Scientist: This site on bacterial L-fucose mutarotase mixes exposed aromatic and aliphatic side chains with charges of both signs. How does a small helical binder cover the greasy parts while satisfying the charges?

The target sequence: MPRLYYALDLRDDPAAIAEYEDWHRPGVVWPEVVASIRAAGIEDMEIFRTGNRLVMMVQVPDGYDAGSRRAADADNPRVQAWEGLMDRYQQRLPWARPGEKWVPMRGIFSLKEALAGSGTTPRSGGADG

The starting 73-residue minibinder: MSKKLTKKQRKTLEAFVDLLLEAFRNGTLSEELKEKADKLLDLFEEGASDEEVEEAFAELMEQDEKDEAAANQ

Folding the sequences together gives this model.
């Protein structure tokens, strides 16, 4: 089950950061947003914070297509409303492509690959995000 | 397949988001406000007309004013 990693910043404002975390607590995050994640075939998702930097891990089945998820979300007004709400807290990374919020992270080291011997290829989170 | 939001509806969505953020921040998200918010979101999903969306948003704003007034008592 491949894992994909993404980065995004929050506005560097402690009150805004606390509110953002509150929105993601169980019972607060919208059930329709959770349902959209499950409908995309995502098996697990976790978000981590350090300072104003976020890292999101998404565990997906083989053959997962992030582009299909983005297209479905664009046609879902409840997801659009949620994303608009989150946008009030979020700060785009300088290298984000037009229309990109969560930026895919490139894997640069894998202990497992290093231990497996020669010819290792870096692990990639390079799905179109 | 749902229709894209019109330009006017996108402005309403932005105002709706600001209203929800403020109510969340202030602790004034009443059950009545949540019900009206859900109605508005349903109209977006159904591809309702601008007039229907505006009417539902007006009801949401009226409820928000009631909730704010009650919180200030």
């Amino acid at each position: 089950m491949p894992r994909l990693y993404y980065a995004l910043d929050l506005r560097d404002d402690p009150a805004a950061i606390a509110e953002y975390e509150d929105w993601h607590r169980p019972g607060v995050v919208w059930p329709e947003v959770v349902a959209s994640i499950r409908a995309a075939g995502i098996e697990d998702m976790e978000i981590f914070r350090t300072g104003n930097r976020l890292v999101m891990m998404v565990q997906v089945p083989d053959g997962y297509d992030a582009g299909s998820r983005r297209a479905a979300d664009a046609d879902n007004p409840r997801v659009q409303a949620w994303e608009g709400l989150m946008d009030r807290y979020q700060q785009r990374l300088p290298w984000a492509r037009p229309g990109e919020k969560w930026v895919p992270m490139r894997g640069i080291f894998s202990l497992k690959e290093a231990l497996a011997g020669s010819g290792t290829t870096p692990r990639s989170g390079g799905a179109d995000g | 397949m749902s229709k894209k939001l019109t330009k006017k509806q996108r402005k309403t969505l932005e105002a709706f988001v600001d209203l929800l953020l403020e109510a969340f921040r202030n602790g004034t998200l009443s059950e009545e406000l949540k019900e009206k918010a859900d109605k508005l979101l349903d109209l977006f999903e159904e591809g309702a007309s601008d007039e229907e969306v505006e009417e539902a948003f007006a009801e949401l704003m009226e409820q928000d004013e009631k909730d704010e007034a009650a919180a200030n008592q």

Colleague: We can follow that step by step, comparing each variant with the template, the best design so far. All structures and binding changes here are computed, not observed.

Scientist: Binder L41, in helix 2, rests against target R78. Is L41->Y predicted to improve on the template?

Colleague: No, it is a step backward. Tyrosine adds target P77 and A81, but contacts elsewhere disappear, including binder D38's hydrogen bond to the R78 backbone. The ring may crowd its neighbours.

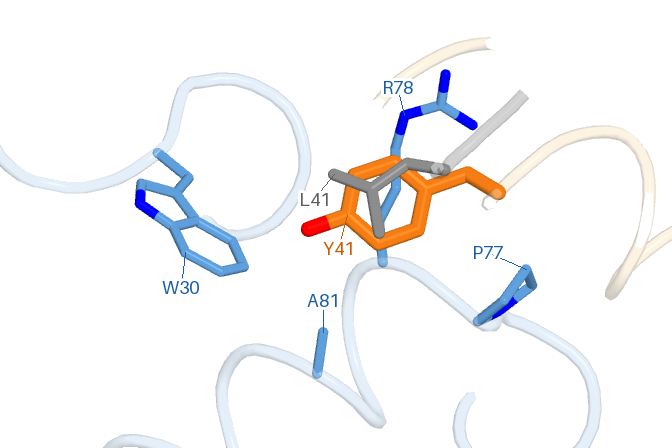
L41->Y, with the old side chain gray, the new one orange, and target W30, P77, R78 and A81 blue. These views use one predicted model apiece and draw its polar contacts as dashes; some don't hold up in repeat predictions, and the text doesn't count them.

Scientist: Binder F44 lies against target P77. Characterise the predicted effect of F44->H.

Colleague: Very unfavourable, with no reliable bound arrangement. A smaller, polar ring may suit the proline, or the binder's own core, less well.

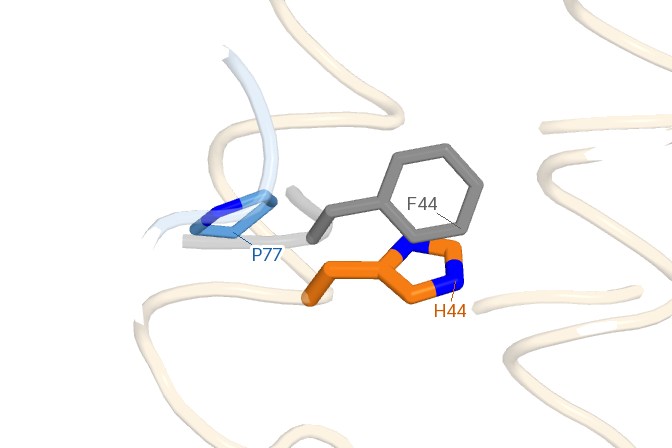
F44->H beside target P77.

Scientist: In helix 1, binder L13 touches target Q80 and A81, while F24 covers target D22, W23 and V28. Tell me if L13->I/F24->H compromises predicted binding.

Colleague: Yes, it does. Isoleucine keeps leucine's partners, but histidine retains only W23, and binder E14 loses its salt bridge to target R88. Reduced coverage at 24 is a plausible cause, though the substitutions aren't separated.

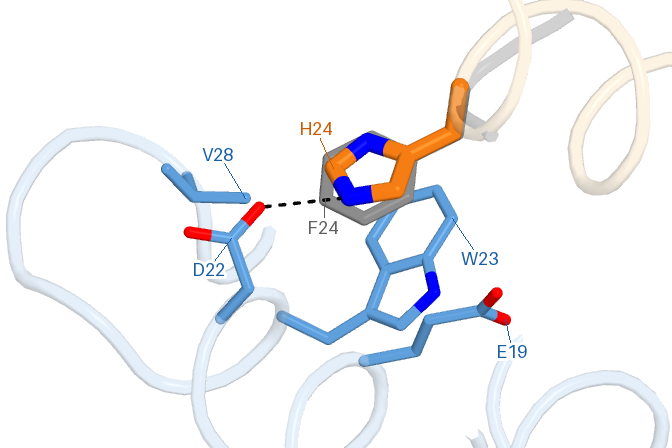
F24->H near target E19, D22, W23 and V28.

Scientist: Binder D38 has a salt bridge and a backbone hydrogen bond with target R78. Is D38->Y neutral in the model?

Colleague: No, it is severely detrimental, leaving the complex uncertain. Tyrosine probably cannot replace a compact carboxylate facing arginine.

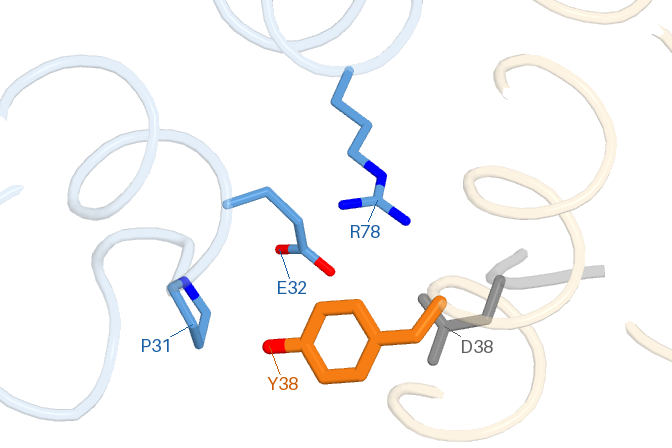
D38->Y near target P31, E32 and R78.

Scientist: Binder S2 grazes target D75, and L41 meets R78. Does S2->V/L41->A come out ahead?

Colleague: No, it is predicted to fall far behind, without a dependable placement. Alanine might leave a gap beside R78, but valine could contribute too.

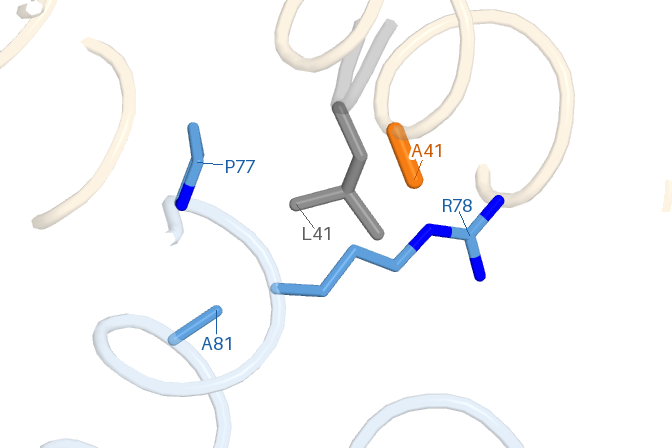
L41->A near target P77, R78 and A81.

Scientist: Binder D18 forms a salt bridge with target R88. What is the expected effect of D18->P?

Colleague: Binding suffers greatly, and the model settles on no clear complex. Proline removes the charge and probably distorts helix 1, since it lacks a backbone amide hydrogen.

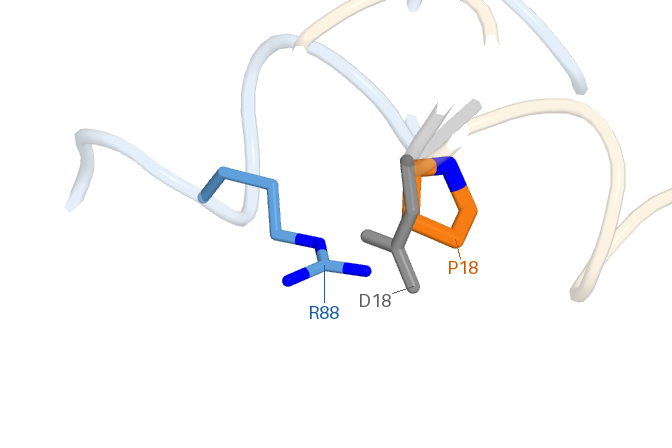
D18->P beside target R88.

Scientist: Binder L21 sits against target L85, R88 and Y89. Does L21->I compromise binding?

Colleague: It doesn't; it strengthens predicted binding, and I21 enters the template. The partners stay the same, so the contacts don't explain the gain. Branching nearer the backbone may simply fit better.

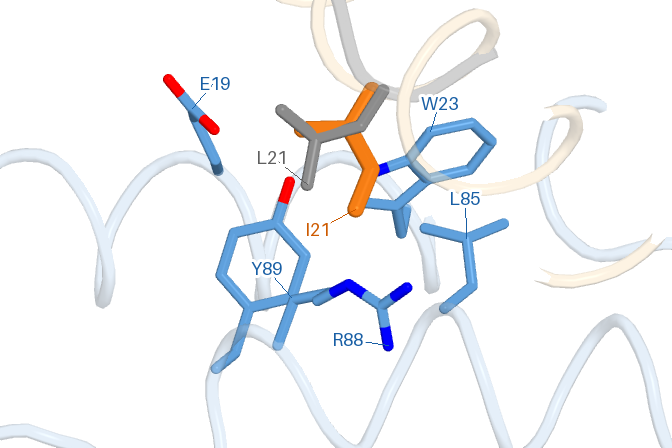
L21->I among target E19, W23, L85, R88 and Y89.

Scientist: Binder R10 hydrogen-bonds to target Q80, and L41 still meets R78. Is R10->L/L41->W a neutral change?

Colleague: No, it is predicted to be highly detrimental, with no trustworthy binding geometry. Leucine cannot make that hydrogen bond, and tryptophan may be too bulky. Either could be responsible.

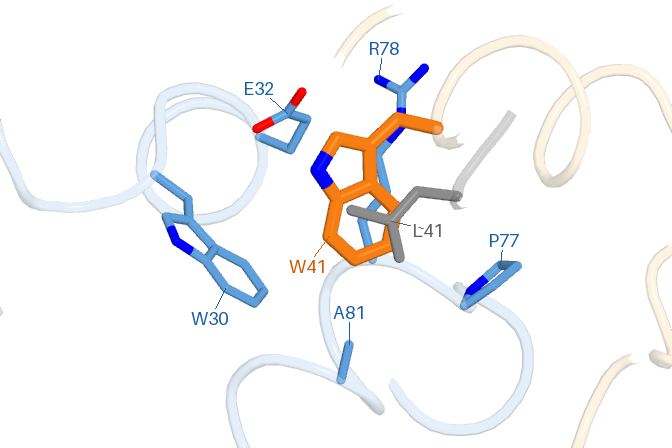
L41->W near target W30, E32, P77, R78 and A81.

Scientist: Binder M1 brushes target A74, and T12 has no steady partner. L13 touches target Q80 and A81, and V17 touches A81, G84, L85 and R88. Is M1->F/T12->I/L13->F/V17->I an improvement?

Colleague: Yes, a predicted improvement, and all four carry forward. F1 makes a backbone-to-backbone hydrogen bond with A74 and lies against target P77 and Q80. I12 still lacks a steady partner, F13 keeps A81, and I17 keeps all but G84. Added nonpolar coverage may outweigh binder F44 leaving P77, but no substitution earns individual credit.

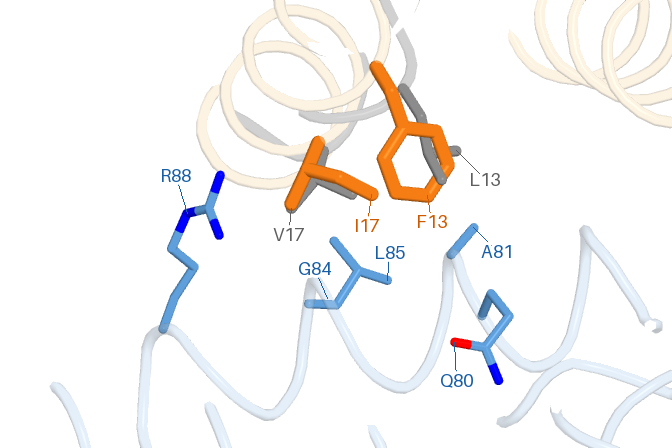
V17->I and L13->F along target Q80, A81, G84, L85 and R88.

Scientist: Binder F13 now rests on target A81, and F24 on D22, W23 and V28. Characterise F13->M/F24->L.

Colleague: Strongly unfavourable in the model. Methionine keeps A81, while leucine trades V28 for target E19. Despite new contacts elsewhere, binder F1 loses its hold on the target. Removing both rings may shift the whole binder.

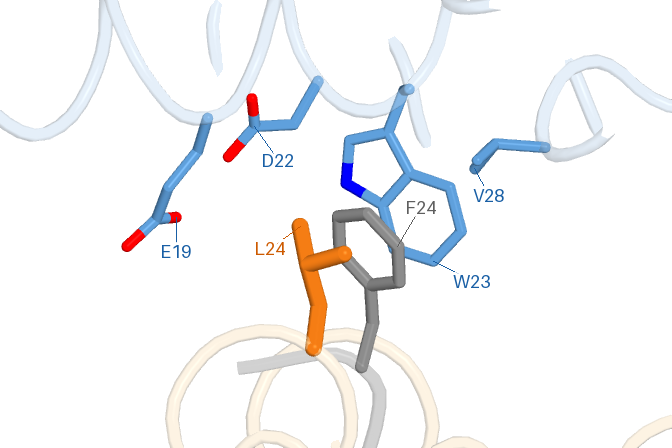
F24->L near target E19, D22, W23 and V28.

Scientist: Binder E45 touches target P77. Tell me if E45->W compromises binding.

Colleague: Yes, predicted binding is weaker, even though tryptophan keeps P77 and reaches target D75. The contacts don't account for that, though losing negative charge near target R78 might.

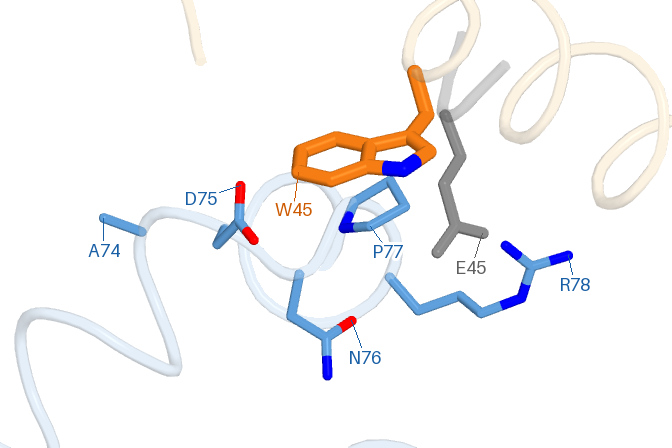
E45->W near target A74, D75, N76, P77 and R78.

Scientist: Binder F16 only skims target A81, and L29, in the loop after helix 1, only skims target W23. Is F16->M/L29->Y neutral?

Colleague: No, it is predicted to be beneficial, and both join the template. M16 remains marginal, whereas Y29 lies against W23 and hydrogen-bonds to target W30. Binder K34 also gains W30 and a salt bridge to target E32. Tyrosine's ring and hydroxyl offer a likely explanation, although methionine may contribute.

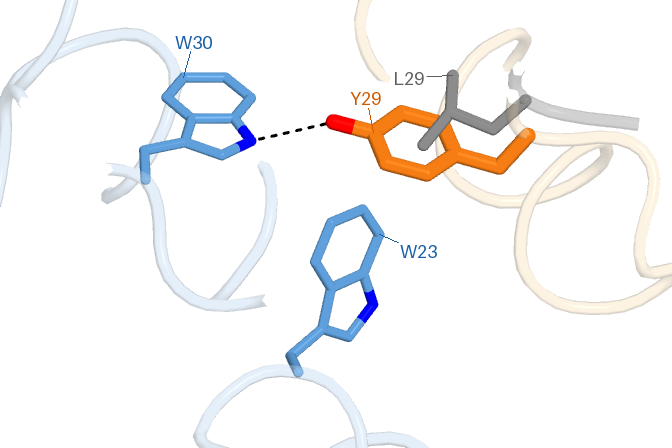
L29->Y beside target W23 and W30.

Scientist: Binder F1 engages target A74, P77 and Q80, and I17 meets G84, L85 and R88. Binder Y29 holds the two tryptophans, and D42 pairs with target R78. Does F1->Y/I17->W/Y29->V/D42->Q improve on the template?

Colleague: No, the prediction is a long step backward, with no credible docking. Tryptophan may overfill the space against the target helix, valine lacks the ring and hydroxyl, and glutamine lacks the charge. The blame can't be divided.

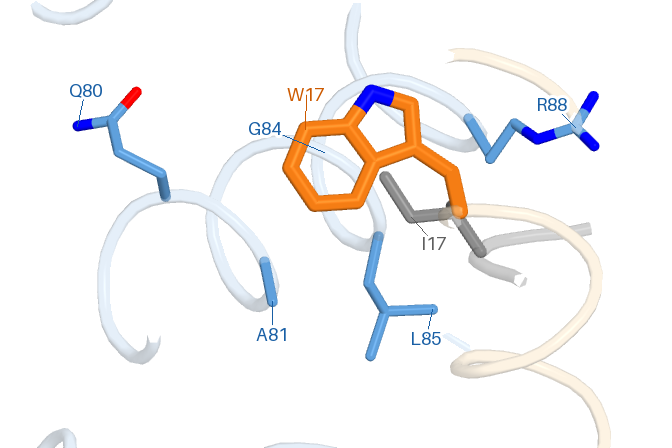
I17->W against target Q80, A81, G84, L85 and R88.

Scientist: Binder F1 has those same partners, and E14 bonds to target R88 through backbone and charge. Binder F24 covers target D22, W23 and V28, and L41 now spans P77, R78 and A81. What is expected of F1->H/E14->G/F24->W/L41->W?

Colleague: Binding suffers badly, and the binder's position is unresolved. Glycine removes a salt bridge and may loosen the helix, while the tryptophans could crowd the interface. No single cause is isolated.

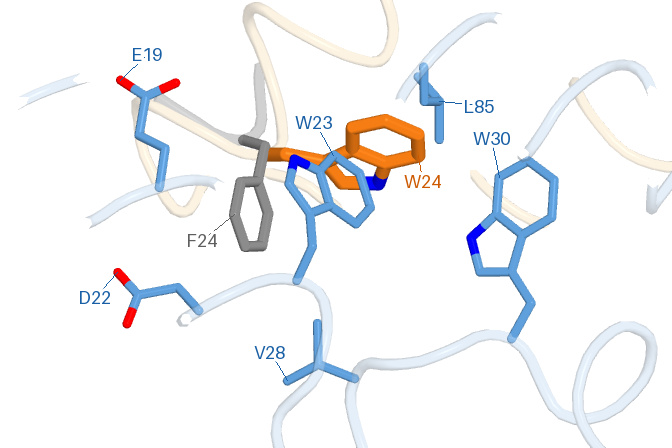
F24->W, with the variant laid onto the earlier design's pose, near target E19, D22, W23, V28, W30 and L85.

Scientist: Binder L20 leans on target W30. Does L20->I compromise binding?

Colleague: No, predicted binding is about the same, so the template keeps leucine. Isoleucine exchanges W30 for target W23 and L85, apparently an even trade of nonpolar contact.

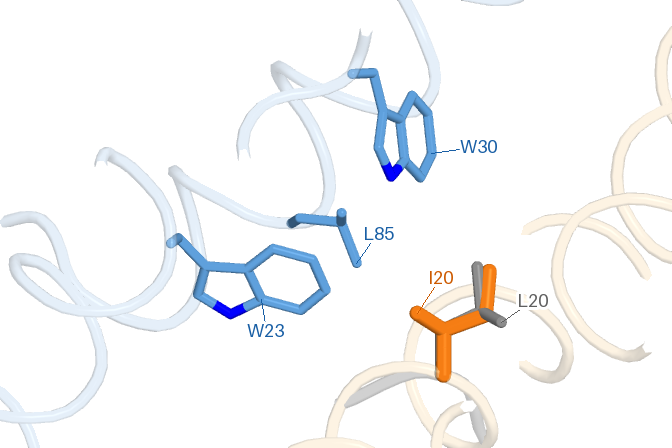
L20->I among target W23, W30 and L85.

Scientist: With binder L20 on target W30, and F24 on D22, W23 and V28, is L20->A/F24->L neutral?

Colleague: No, it is very detrimental in the model. Each smaller side chain touches only W23, binder F1 loses its hydrogen bond, and binder K34 approaches the like charge of target R78. Shrinking both probably leaves the aromatic patch underfilled.

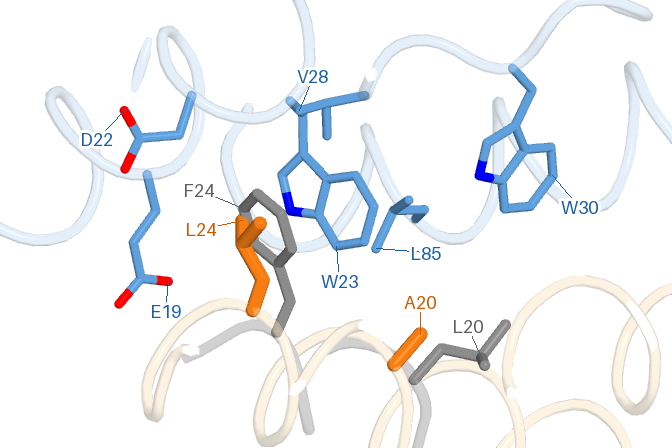
F24->L and L20->A near target E19, D22, W23, V28, W30 and L85.

Scientist: Which design is best overall?

Colleague: The template produced by F16->M/L29->Y. It is predicted to bind far better than the start, with a confidently modelled interface.

Its sequence: FSKKLTKKQRKIFEAMIDLLIEAFRNGTYSEELKEKADKLLDLFEEGASDEEVEEAFAELMEQDEKDEAAANQ

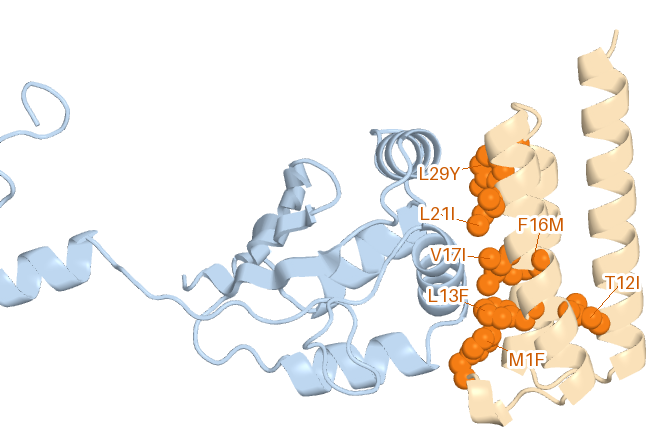
The final complex, with the target pale blue, the binder pale orange, and side chains that differ from the start as orange spheres.

Scientist: So what does this target want from a binder?

Colleague: The predictions favor nonpolar coverage bordered by complementary charges. Binder isoleucines at 17 and 21 meet target L85 and R88. Around target W23 and W30, they favor phenylalanine at 24, tyrosine at 29, and leucine or isoleucine at 20. Binder F1, F13 and L41 cover the stretch from target P77 to A81. Binder acids at 14 and 18 face target R88, and those at 38 and 42 face R78, while binder R25 and K34 pair with target E19 and E32. Several of these preferences rest on combined substitutions and remain tentative.

They argue against proline within helix 1, histidine at 44, and aromatic rings at 38, 41 or 45. Every variant replacing F24 also fares worse, though always alongside other changes. Touching more target residues does not by itself improve predicted binding.